Q: How does a small helical binder grip a surface that mixes charged side chains, hydroxyl-rich strands and exposed nonpolar patches? That is the problem posed by this site on a secreted Pseudomonas protein.

The target, possibly one domain of the protein: MKTNKTLLASLAFATLCTSVTAQAGPAVTVTFKNLGSEVAEYKPVTRNEISARLNAKSPINSAVPPGGSDTYSMQSTLSPDTSYASVRYVMGSKICVFSTTFIKLPGAGGAKVPKWNRTANSEGGAVCAATSRATNLSTYAWAAEFTMK

The starting 93-residue minibinder: GSEEEDKKFDSMQKFFKDNPEKVEKLRGLLEAGGQDSIAKLIFGDKGQFFVPFRGLSDEEIEEAKKQMAKLVPSDKAEEFSSLFDELIKIVKQ

A: It has to bury nonpolar surface while finding partners for the polar groups it covers. Every structure and outcome here is computed, and none is measured.

Q: Is predicted binding worse or better with S37Y?

A: Far worse. Binder Ser37, in helix 3, hydrogen-bonds to target Ser79 and Asp81. With tyrosine there, no reliable complex emerges, perhaps because the ring is too bulky for the space. The start remains the working design.

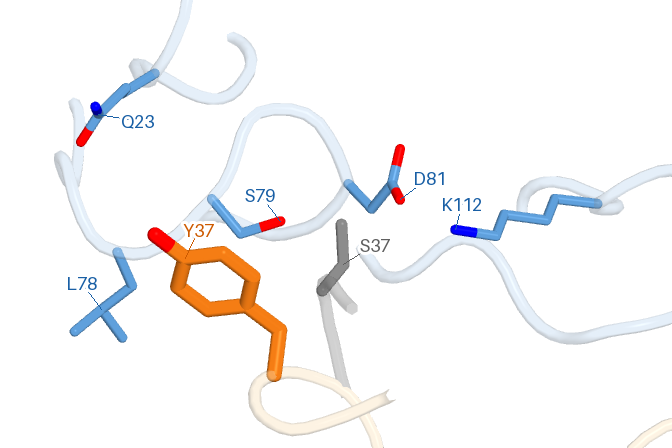
S37Y near target Ser79, Asp81 and Lys112, with the old side chain gray, the new one orange and target residues blue. In every panel, a dashed line is a polar contact in that particular model; the discussion ignores those that don't recur across predictions.

Q: Which direction does the modelled affinity move with D10R?

A: Downward. Binder Asp10, in helix 1, forms a salt bridge with target Arg47. Its replacement finds no lasting partner, and the binder shifts. Reversing the charge probably turns attraction into repulsion, so Asp10 stays.

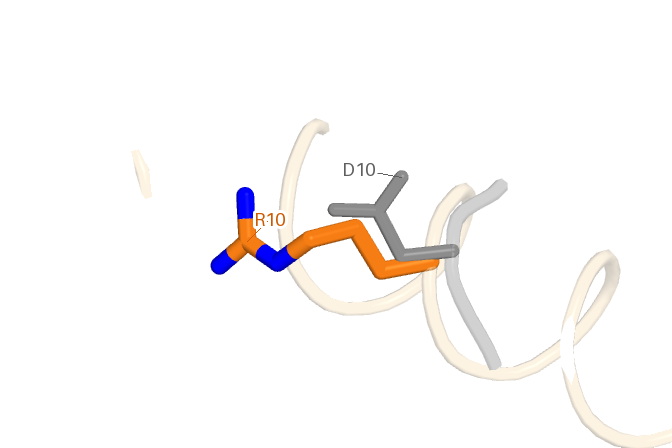
D10R, with the old binder overlaid on the new pose and no target residue near enough to draw.

Q: Would you expect G47V to help the binder engage the target?

A: Yes, it should help. Binder Gly47, in helix 4, has no stable contact, while valine brushes target Asn48 and Ser51. Binder Asp6 also gains a backbone hydrogen bond to target Arg47, and binder Leu41 meets target Leu78. Replacing flexible glycine may steady the helix. Val47 joins the working design.

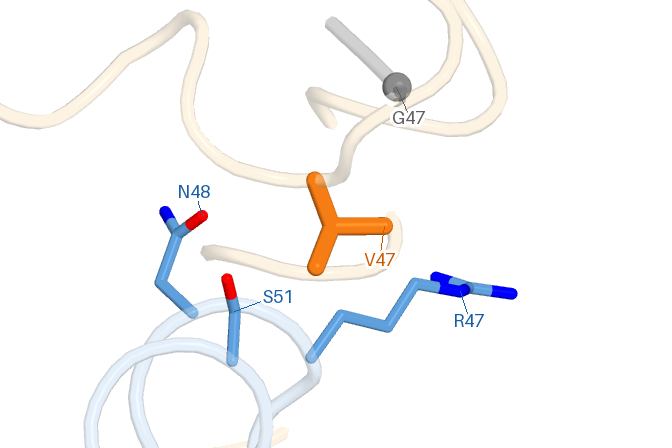
G47V near target Arg47, Asn48 and Ser51, with the old binder overlaid on the new pose.

Q: Is computed binding worse or better with S2E+V47Y+Q67Y?

A: Much worse, so none is kept. In the working design, Ser2 grazes target Thr46 and Arg88, Val47 grazes target Asn48 and Ser51, and Gln67 in helix 5 rests on target Pro106 and Gly107. The variant cannot be placed reliably. Either tyrosine might crowd the interface, but the three effects cannot be separated.

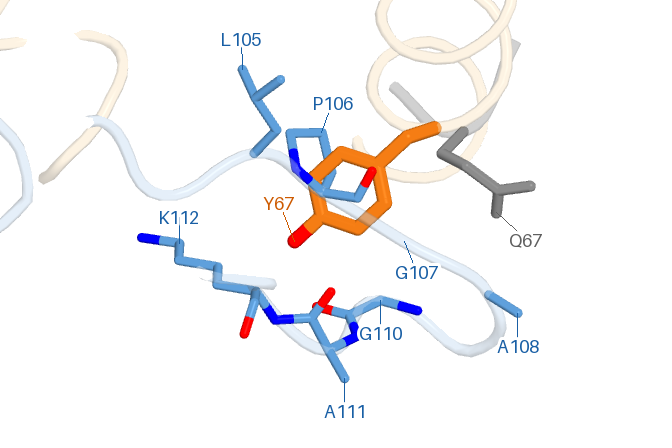
Q67Y near target Pro106, Gly107 and Ala108, with the variant overlaid on the earlier pose.

Q: Where does the predicted affinity go with G34Y?

A: Sharply downward. Binder Gly34 sits in a loop without a persistent target contact, yet replacing it leaves no convincing complex. Contacts do not explain this; the loop may need a backbone shape that glycine adopts easily. Gly34 stays.

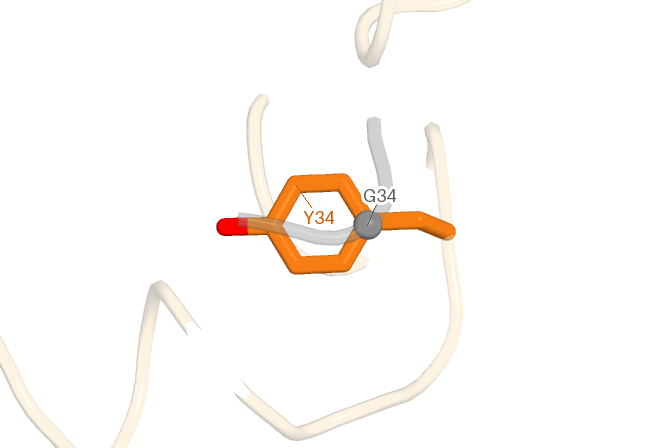
G34Y overlaid on the earlier pose, with no target residue near enough to draw.

Q: Would you expect D6Q+V47M+V51T to help?

A: No, it should hinder engagement badly, and the set is dropped. Binder Asp6 makes a salt bridge and hydrogen bonds with target Arg47, binder Val47 skims target Asn48 and Ser51, and binder Val51 lies against target Asn48 and Tyr84. The variant has no dependable bound arrangement. Lost charge at 6, extra length at 47 or added polarity at 51 could each contribute.

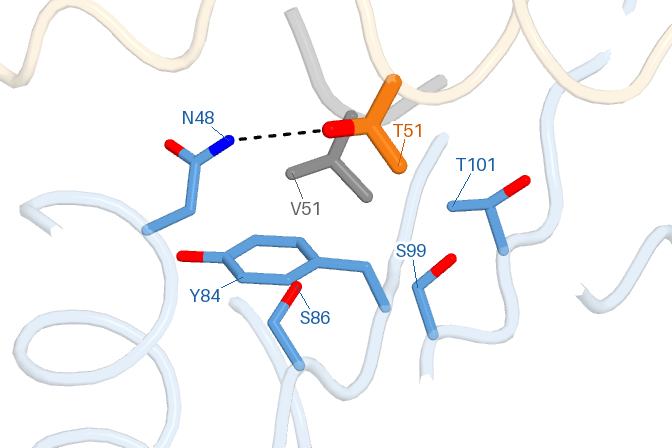
V51T near target Asn48, Tyr84 and Thr101.

Q: Is modelled binding worse or better with Q35L+G55N?

A: Better, and both are carried forward. Binder Gly55, in helix 4, only grazes target Asn117, whereas asparagine hydrogen-bonds to target Ser99 and Thr101. In the binder's loop, Leu35 touches target Pro106 less than glutamine does. Binder Ile38 gains contact with that proline, while binder Ser37 loses its bond to target Ser79. An amide suits the strand's hydroxyls, though neither edit is tested alone.

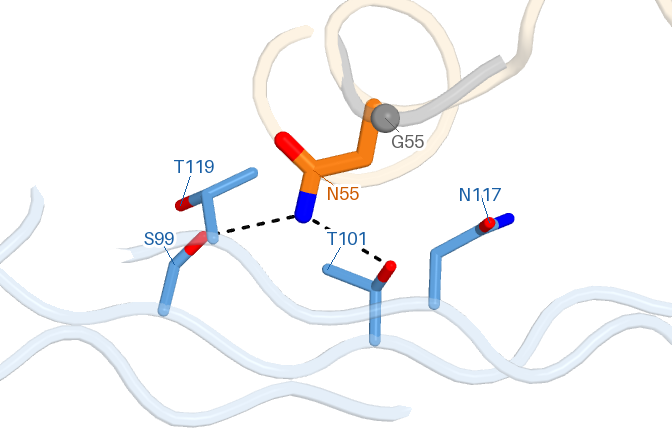
G55N near target Ser99, Thr101 and Asn117.

Q: Which way does the computed affinity move with P52H?

A: Upward. Binder Pro52, in helix 4, touches target Thr101 and Ile103; histidine keeps both and adds target Thr82 and Phe102. Binder Gln48 gains a hydrogen bond to that Thr82, although binder Leu41 and Phe53 lose target Ile103. Broader coverage of the strands, or removing proline from a helix, may explain the gain. His52 enters the working design.

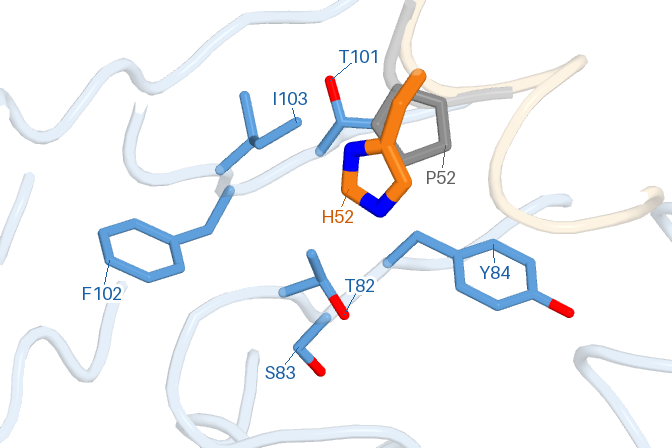
P52H near target Thr82, Thr101, Phe102 and Ile103.

Q: Should A64Y be expected to help engagement?

A: No, it should hinder it. Binder Ala64, in helix 5, sits against target Leu105. Tyrosine also reaches target Pro106, but binder Leu56 loses that Leu105, and binder Asn55 loses its hydrogen bond to target Thr101. The ring seems to add contact at its neighbours' expense, so Ala64 stays.

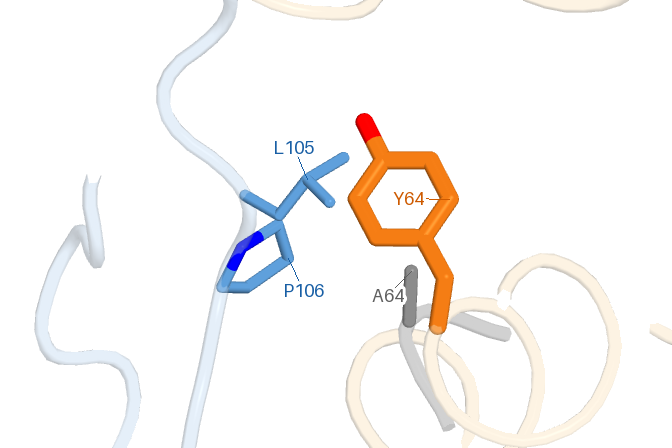
A64Y near target Leu105 and Pro106.

Q: Is predicted binding worse or better with F9R+I38V+E60A?

A: Far worse, and all are set aside. Binder Phe9, Ile38 and Glu60 lie against target Arg47, Pro106 and Lys115, respectively; the variant finds no trustworthy placement. It puts a positive charge by an arginine, shortens a nonpolar contact and removes an acid near a lysine. Any of these might be responsible.

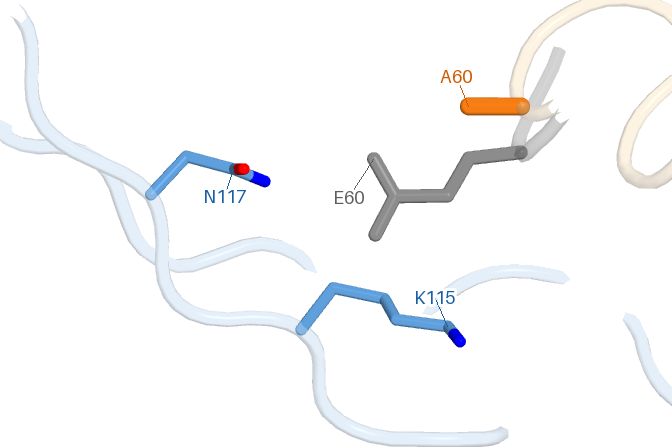
E60A near target Lys115 and Asn117, with the variant overlaid on the earlier pose.

Q: Which direction does the expected affinity take with G1S+S2E+H52I?

A: Upward, so the working design takes all three. Binder Ser1 makes a backbone hydrogen bond to target Glu123, which glycine only brushes, and binder Glu2 touches target Val45 as serine does. Binder Ile52 keeps target Thr82, Thr101 and Ile103 but gives up Phe102. Nearby, binder Val47 gains target Ser51 and Tyr84. Isoleucine plausibly suits the strands' methyl groups, but its share of the gain is unknown.

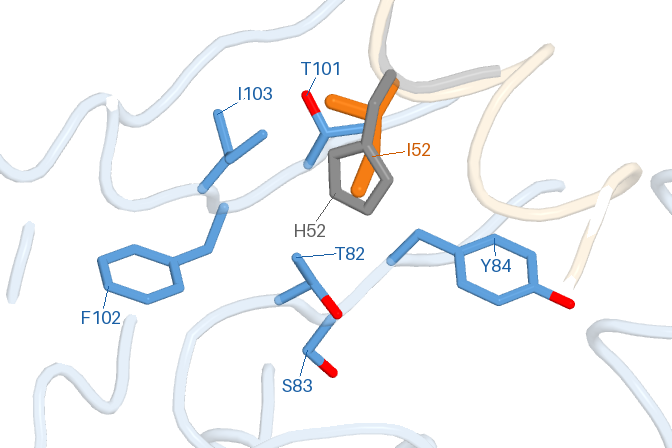
H52I near target Thr82, Thr101 and Ile103.

Q: Would you expect E60D to help?

A: No, predicted engagement seems unaffected. Binder Glu60, in helix 5, hydrogen-bonds to target Asn117, while the shorter aspartate forms a salt bridge with target Lys115. One polar interaction apparently substitutes for another, and Glu60 stays.

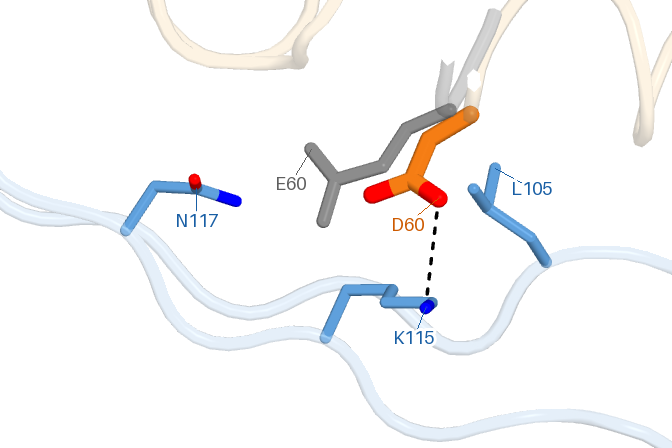
E60D near target Leu105, Lys115 and Asn117.

Q: Is computed binding worse or better with S37V?

A: Neither; it is about unchanged. Binder Ser37 now hydrogen-bonds to target Asp81 and Lys112. Valine cannot, but it nestles against target Asp81 and Ile103. Considered alongside tyrosine, this suggests that compact size matters more than the hydroxyl. Ser37 is retained.

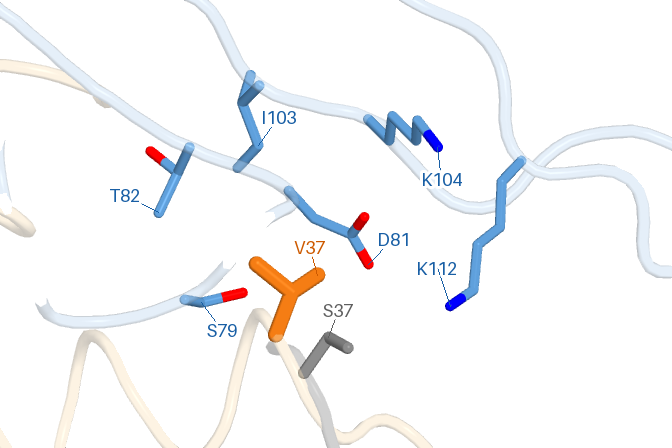
S37V near target Asp81, Ile103 and Lys112.

Q: Where does the modelled affinity move with Q48F+E60M?

A: Steeply downward. Binder Gln48, in helix 4, hydrogen-bonds to target Ser76, Thr82 and the Ser83 backbone. Phenylalanine covers that area without those bonds. Binder Met60 loses the bond to target Asn117 and only skims target Leu105 and Trp116. Binder Glu5 and Ser37 lose hydrogen bonds too. Covering polar groups without pairing them is a likely cost, though neither edit is isolated. Neither is kept.

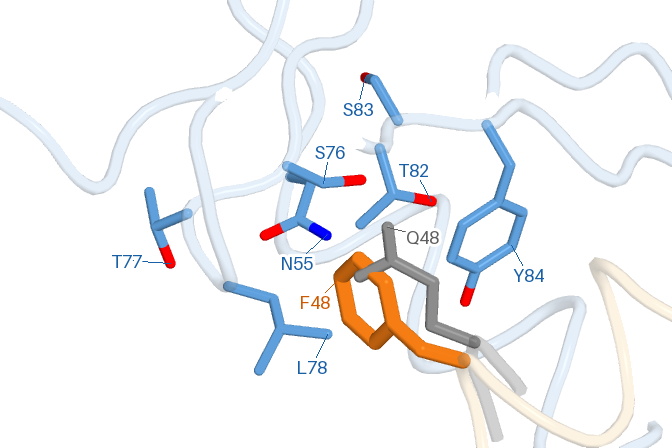
Q48F near target Ser76, Leu78, Thr82 and Tyr84.

Q: Would you expect D6E+K8L+Q67E to help?

A: No, engagement is predicted to stay about level, and the working design stands. Binder Glu6 keeps aspartate's contacts with target Thr46 and Arg47 and adds a salt bridge to the latter. Binder position 8 has no regular partner either way, and binder Glu67 still rests on target Pro106 and Gly107. Any gain may be offset as binder Glu5 approaches the like-charged target Glu49 and binder Ser1 loses its hydrogen bond.

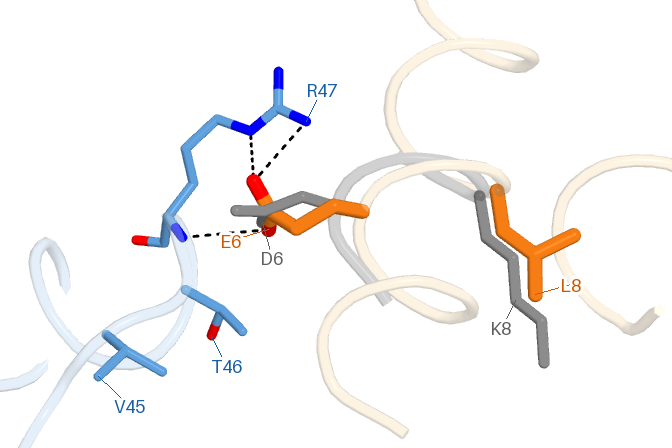
D6E+K8L, shown with target Val45, Thr46 and Arg47.

Q: Which design ranks highest overall?

A: The one carrying G1S+S2E+Q35L+G47V+P52I+G55N relative to the start. Its predicted binding is far better, and its interface is confidently modelled.

Its sequence: SEEEEDKKFDSMQKFFKDNPEKVEKLRGLLEAGGLDSIAKLIFGDKVQFFVIFRNLSDEEIEEAKKQMAKLVPSDKAEEFSSLFDELIKIVKQ

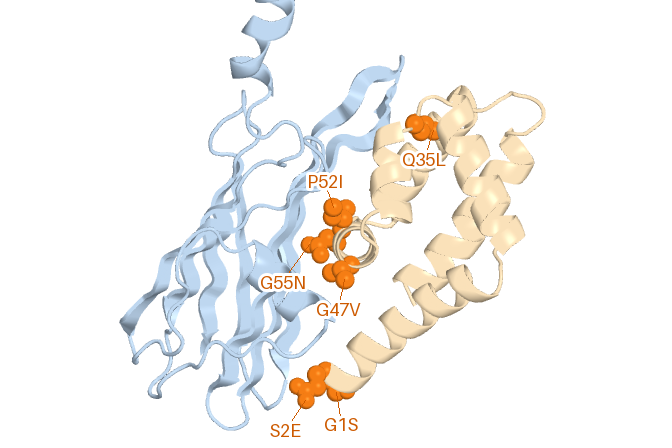
The final complex, with the target pale blue, the binder pale orange and side chains that differ from the start as orange spheres.

Q: What does this target want from a binder?

A: The predictions favor a helix 4 that mixes nonpolar contact with hydrogen bonding. Binder Val47, Val51 and Ile52 cover the region around target Tyr84 and Ile103, while amides at binder positions 48 and 55 pair with the target's serines and threonines.

On one flank, they favor acids at binder positions 6 and 10, with Phe9, around target Arg47. On the other, binder Ile38, Leu56, Met68 and a small Ala64 meet target Leu105 and Pro106. Binder position 37 accepts serine or valine, and 60 accepts either acid.

They argue against tyrosine at binder positions 34, 37 or 64, arginine at 10, and making 48 and 60 nonpolar together.